Client: My target is the RadC-like JAB domain-containing protein from Stakelama, possibly just one domain of it: MQPTLRACNDVRMIALAGIVPDPGTLPHFFAPLARARKELAVFAYRNRRGMLIGLRHCHGGLDETILPLRSVVRDALALNAASIMIAHNHPSGMSQPSKADCETTRLIARTLRPIGLWLADHWVVGREDSSSFLALGLL

The starting antibody Fv is: VH: QVQLVQSGAEVKKPGASVKVSCKASGYNFEDHTLHWVRQAPGQGLEWMGWIMPELGFTNFAQIFQGRVTLTRDTSISTAYMDLNRLKSDDTAVYYCARVTGSESIRHKLAFDVWGAGTTVTVSS VL: DIQMTQSPSSLSASVGDRVTITCQASQDISKYLNWYQQQPGKAPKLLIYDASTLQTGVPSRFSGSGSGTDFTFTISSLQPEDIGTYYCQQFNDGLTFGGGTKLEIK

Backbone model:
């Protein structure tokens, strides 16, 4: 039994340069998630100017949020990030947020706010299209 | 031996496209972000963009948005840089460079391994 | 974005001289500055990262200092093989290279 293999066991932190997030380009940036065979969650860290300064990805999506959240907070503090952007896929290829996605996203947003961080958006990346939590009014 | 081997020199006409390859060896290709940096004759270094090989995420300097495409093939540990709609001022040496390992988010973030460069000449 | 101003743009010095190059950032970049050497006809080579830490295998005559906006690179005793162009580069907020300092040896 290997219950810990599904957490953020393949964390890759990247010093990133030159990203200026534009609402029209955000689904394109996360588009590689649409091709993933397994559920993945990506946490993108942004400075006060909205530039991407780091990424973390986790296998198992958002269902197992406690371990990813500790790591996400540690990353954000180490990077001096101002905000976090979340993206994930469903293996089905559907872009509609699940009920669990909504519950987990609200928990993450509430946990980050007292620390001086905010959740800028959450994208669900599908094969044909993507959904924004902000655009759907789910934040 | 950690190494980045780039494809050979290219001569192109304005309006054409070029594809430069960068083959990694001596390390796990998926563990390090690759960046592309160019240098026009007699000029300094200009950052172009990066690719995260494991998942294929990319980003580009604003001035290259819409003209540059970065891809990779993890099965042969190779990254590619495509630049389209070439102009004469795109004449440069194009380098691929590896970012140091990510043991710490902000510690030792530097280009520790560079390819030898690929000369691209754009002339009418 | 963050501009990196490097000085001087060129200099000429003799073997054995102490050489100093400066780099100034348009805003606070903490210690997140690297120094590279590019010898003629070659790719850049990392010398110093995090403002002052020597990369493995780099001779101790090379050193770096500074934090915030003002950074200094020093060669304590210039050698013939130190010819080339030196670049600073920040990784704090995006990525920006300095304009380079061409070092010639007399």

How does it sit?

Consultant: Every structure and effect on binding here comes from a model, with no assay behind it. Numbering runs sequentially along each chain.

In CDR-H2, heavy F57 lies against target F29, F30, P32, L33, V42 and L55. Heavy W50 meets target L16, F29 and L52, while heavy M52 and L55 rest on target H57. Heavy framework W47 touches target A17. In CDR-H3, heavy I105 and R106 cover target D75, A78 and L79. Light D93, in CDR-L3, hydrogen-bonds to target N47 and forms a salt bridge with R49.

Client: Taking this as the baseline, can you tell me whether heavy F57T improves affinity?

Consultant: No, predicted affinity drops sharply. Phenylalanine spans a hydrophobic patch of six target residues, and with threonine the model cannot settle on a pose. A short, polar side chain is probably unable to fill that space.

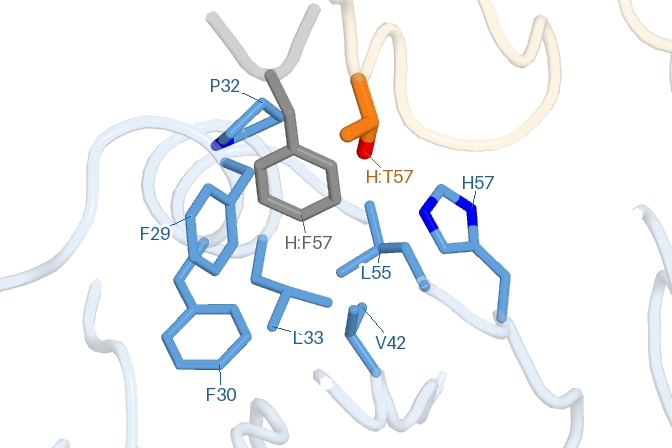
Heavy F57T near target F29, F30, P32 and L33, with the old side chain gray, the new one orange and target residues blue, as in the other close-ups. Each close-up shows one of several predicted models, with close polar atoms joined by dashes; a bond that most other predictions lack is treated as absent in the text.

Client: How would binding shift with light L95Y?

Consultant: It is predicted to strengthen greatly. This CDR-L3 leucine only grazes target A17, whereas tyrosine rests against it, and the pose shifts. Heavy W50 gains target I19, heavy E103 gains R12, and heavy L109 gains L16, while heavy I105 leaves D75 and L79. The larger ring seems to seat the antibody better along the target's R12–I19 loop. This variant becomes the baseline.

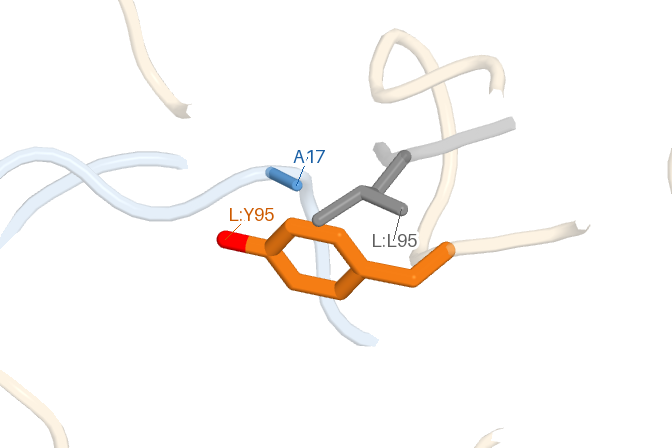
Light L95Y beside target A17.

Client: Is binding impaired by heavy W50R?

Consultant: Yes, in the model it is. Tryptophan covers target L16, I19 and F29, but arginine keeps only L16, and heavy E103 loses target R12. A flexible, charged chain is probably a poor substitute for a broad ring among these nonpolar residues.

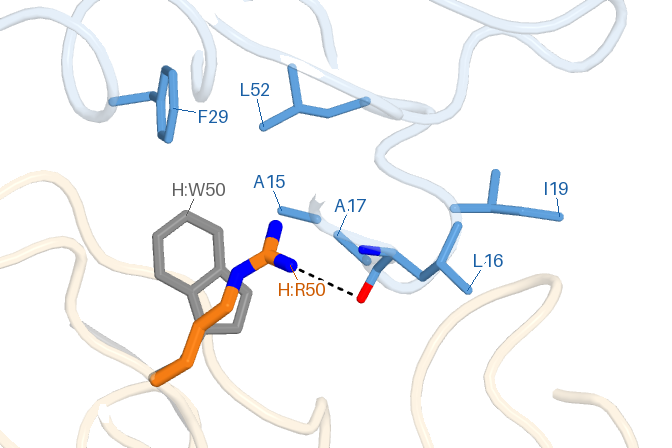
Heavy W50R among target L16, I19 and F29.

Client: Can I order heavy S102V without losing binding?

Consultant: Yes, predicted binding holds steady. This CDR-H3 serine brushes target M13 and A15, and valine leans on I14 instead. That small hydrophobic contact brings no clear gain, so the baseline stays.

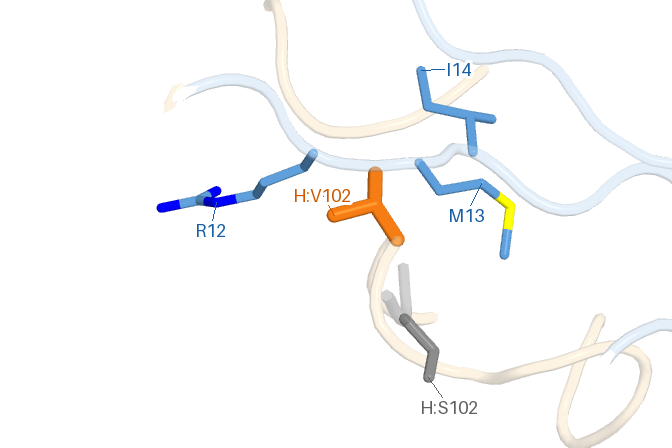
Heavy S102V near target R12, M13 and I14.

Client: Is heavy L109G a stronger binder, a weaker one, or no change?

Consultant: A much weaker one, by prediction. The CDR-H3 leucine lies along target A15, L16 and A17, and glycine makes no lasting contact. The pose shifts, heavy W50 and E103 lose target I19 and R12, and light G94 loses its backbone hydrogen bond to target G18. Leucine appears to hold this whole loop in register.

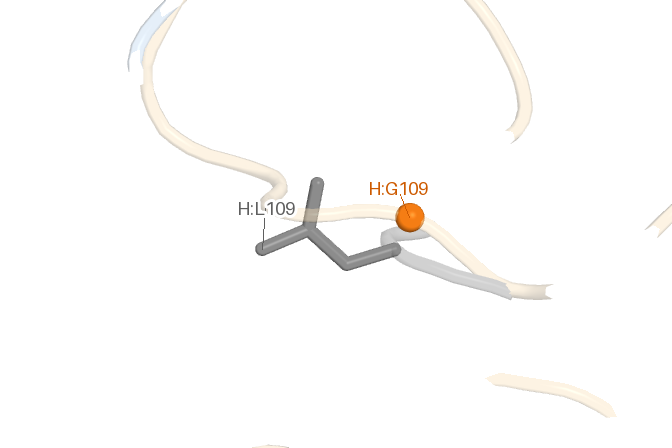
Heavy L109G, with the old binder laid onto the new pose and no target residue close enough to draw.

Client: Does heavy F57Y improve binding?

Consultant: No, it makes computed binding worse. Tyrosine keeps most of the patch and hydrogen-bonds to target H57, but gives up L33 and V42. Heavy L55 gains target L40, while heavy E54 and E103 lose target H57 and R12. The hydroxyl may displace the ring. Together with threonine, this suggests the site needs both bulk and a nonpolar tip.

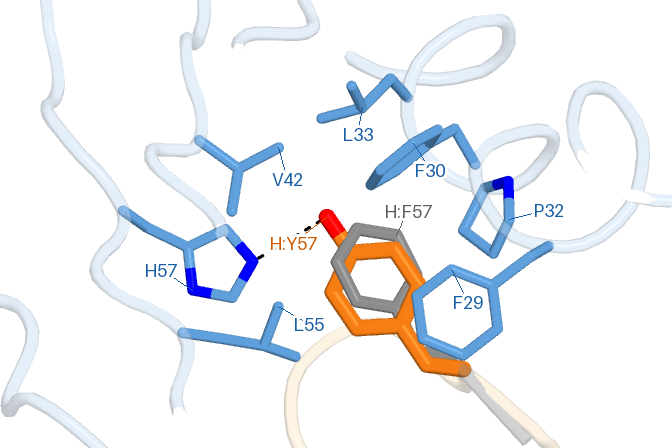
Heavy F57Y among target F29, L33, V42 and H57.

Client: Can you say whether heavy G56S raises affinity?

Consultant: No, modelled affinity is steady. Glycine and serine alike only skim target P32, so this CDR-H2 position seems to have room for a small side chain without profiting from it.

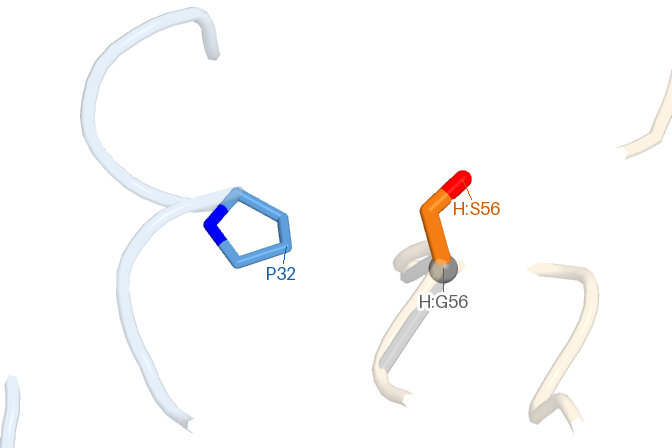
Heavy G56S beside target P32.

Client: What would heavy S104R do to binding?

Consultant: The prediction is little or no shift. In CDR-H3, serine lightly touches target M13 and A78, while arginine comes close to target R74. Like charges repel, but a flexible side chain at the edge of an interface may escape much of that cost.

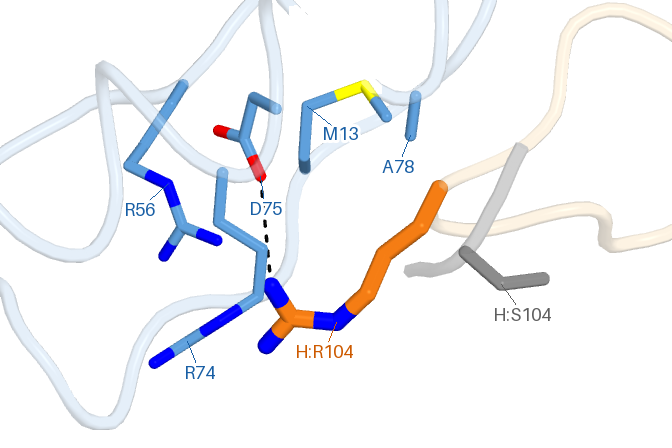
Heavy S104R near target M13, R74 and A78.

Client: Does heavy N59D impair binding?

Consultant: Yes, severely, according to the model. This CDR-H2 asparagine rests on target I19, and aspartate leaves no reliable pose. The two are nearly the same shape, so the likely cost is burying a charge against a hydrophobic residue.

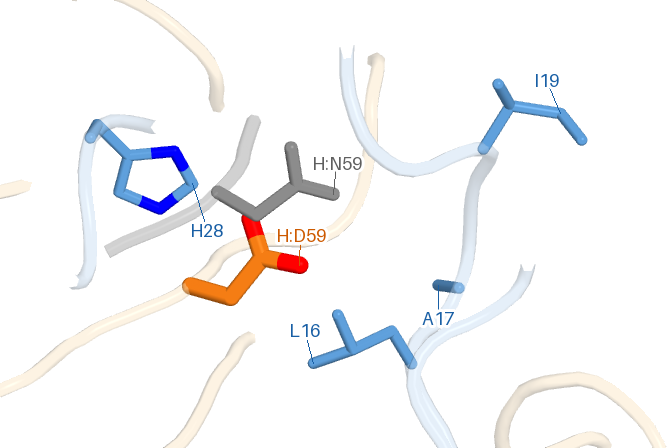
Heavy N59D near target L16, A17, I19 and H28.

Client: Could I order heavy I105G and keep binding?

Consultant: Yes, binding is expected to improve. Isoleucine presses on target A78, whereas glycine just brushes M13, A15, A78 and L79, and heavy D31 loses its salt bridge to target R12. These contacts don't explain the gain, though removing bulk may let CDR-H3 settle more comfortably. This is the new baseline, carrying light L95Y as well.

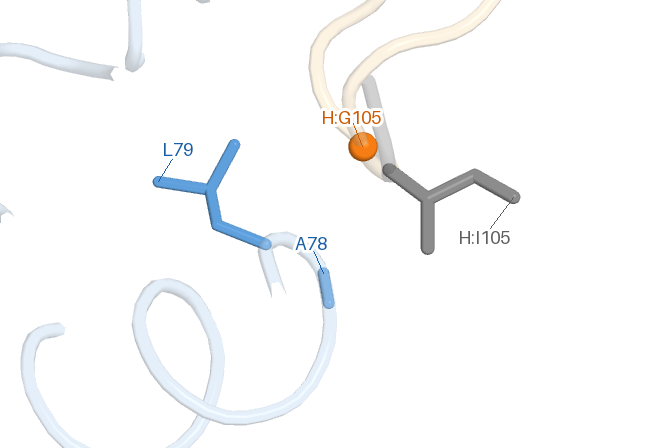
Heavy I105G beside target A78 and L79.

Client: Where does heavy D31Y fall: stronger, weaker or unchanged?

Consultant: Essentially unchanged in the prediction. Aspartate and tyrosine both lie against target R12 from CDR-H1, so that contact apparently does not need a negative charge.

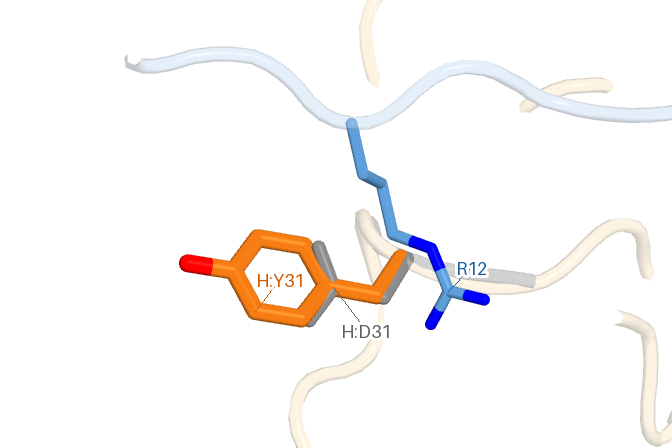
Heavy D31Y beside target R12.

Client: Does heavy L55E improve binding?

Consultant: No, predicted binding is far worse. Leucine sits against target H57, and with glutamate the model finds no dependable pose. Target I14, L40 and V42 are nearby, and such nonpolar surroundings probably suit a carboxylate poorly.

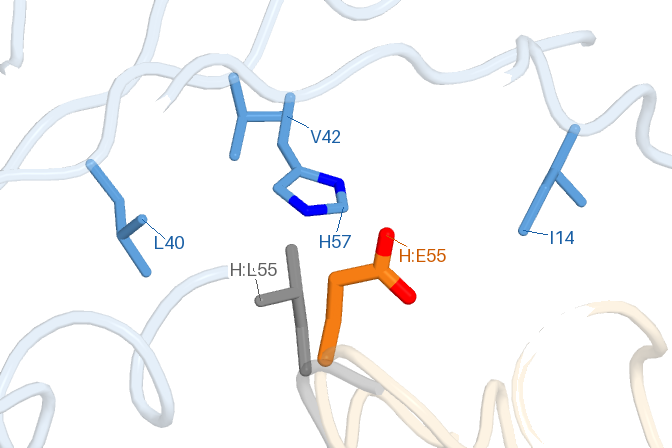
Heavy L55E, laid onto the earlier design's pose, near target I14, L40, V42 and H57.

Client: Can you tell me whether light N92D increases affinity?

Consultant: No, computed affinity falls steeply. The CDR-L3 asparagine grazes target A17, G18, R49 and M51. Aspartate forms a salt bridge with R49, but heavy E103 loses both its packing and its salt bridge with target R12. That distant loss may contribute, though the contacts hardly account for so large a drop.

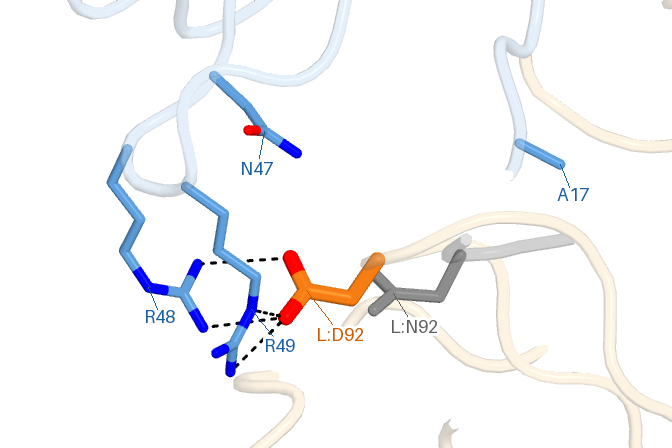
Light N92D near target A17, N47, R48 and R49.

Client: How would binding respond to heavy D31N?

Consultant: It is expected to stay put. Asparagine lies against target R12 as aspartate does. Like tyrosine, it suggests the charge here is dispensable.

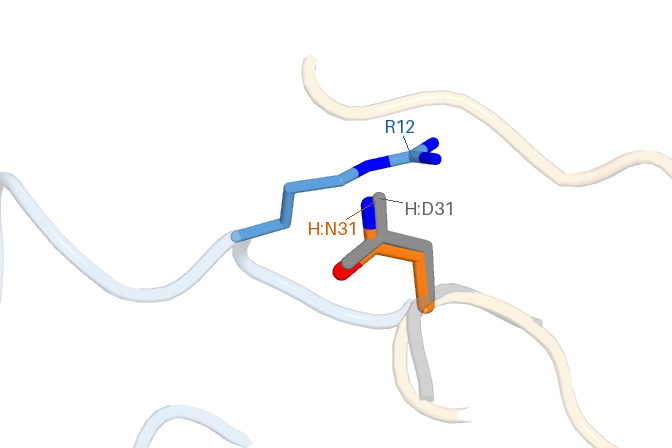
Heavy D31N beside target R12.

Client: Is binding hurt by heavy T33I?

Consultant: No, the model preserves it. This CDR-H1 threonine is at the fringe of target I14, and isoleucine makes fuller contact. As with valine at heavy 102, extra packing on I14 earns nothing clear, so the mutation is not carried forward.

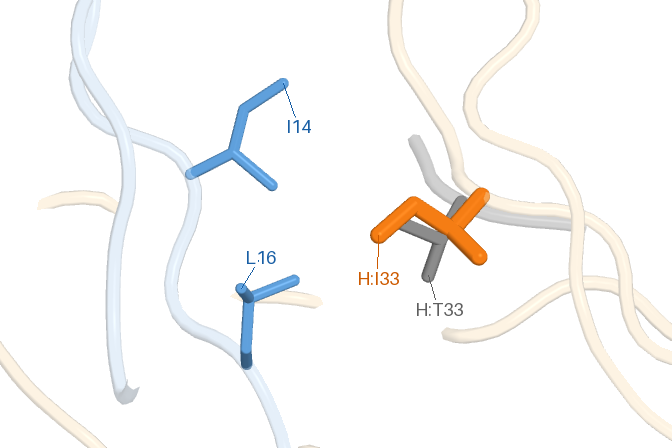
Heavy T33I near target I14 and L16.

Client: Can I order heavy S104T without giving up binding?

Consultant: Yes, binding is predicted to hold. Serine and threonine both only just reach target A78. Heavy D31 regains its salt bridge to target R12, with no evident benefit. Given the arginine variant too, heavy 104 looks permissive.

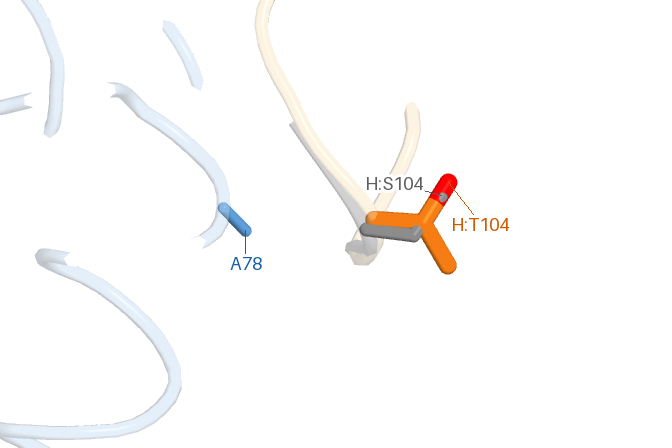
Heavy S104T beside target A78.

Client: Would you class light D93R as stronger, weaker or no change?

Consultant: No predicted change. Aspartate pairs with target R49 and touches M51. Arginine gives up the salt bridge and lies against V20 and M51, while heavy R106 loses target L79. Either the new packing compensates or the salt bridge contributes little. The baseline stays.

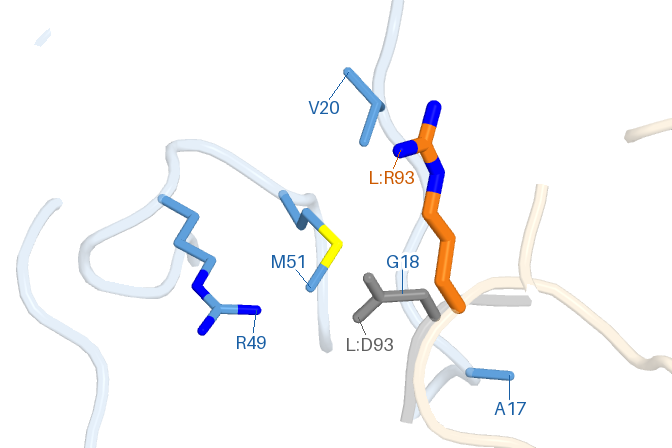
Light D93R near target V20, R49 and M51.

Client: Which design comes out best overall?

Consultant: The one with light L95Y and heavy I105G. It is predicted to bind far better than the start, with a confidently modelled interface. Its sequence is: VH: QVQLVQSGAEVKKPGASVKVSCKASGYNFEDHTLHWVRQAPGQGLEWMGWIMPELGFTNFAQIFQGRVTLTRDTSISTAYMDLNRLKSDDTAVYYCARVTGSESGRHKLAFDVWGAGTTVTVSS VL: DIQMTQSPSSLSASVGDRVTITCQASQDISKYLNWYQQQPGKAPKLLIYDASTLQTGVPSRFSGSGSGTDFTFTISSLQPEDIGTYYCQQFNDGYTFGGGTKLEIK

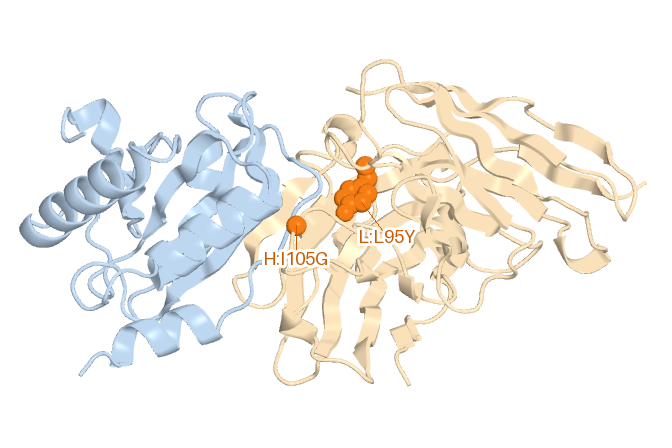
The final complex, with the target pale blue, the binder pale orange and the side chains that differ from the start as orange spheres.

Client: So what does this target want from a binder?

Consultant: The predictions favor a close, largely nonpolar fit in two places. The patch around target F29, F30, L33 and V42 takes phenylalanine at heavy 57, with leucine at heavy 55 against neighboring target H57. The target's A15–I19 stretch takes tryptophan at heavy 50, neutral asparagine at heavy 59, leucine at heavy 109 and tyrosine at light 95, plus backbone hydrogen bonds from light G94. Heavy E103 pairs with target R12, a contact lost in several variants predicted to be weaker, though never tested alone. At heavy 105, glycine is favored over isoleucine.

Heavy 31, 33, 56, 102 and 104 and light 93 tolerate the mutations tried, without gain. The predictions argue against shrinking heavy 57 or 109, adding a hydroxyl to the heavy 57 ring, putting arginine at heavy 50, or placing an acid at heavy 55, heavy 59 or light 92, even where it makes a new salt bridge.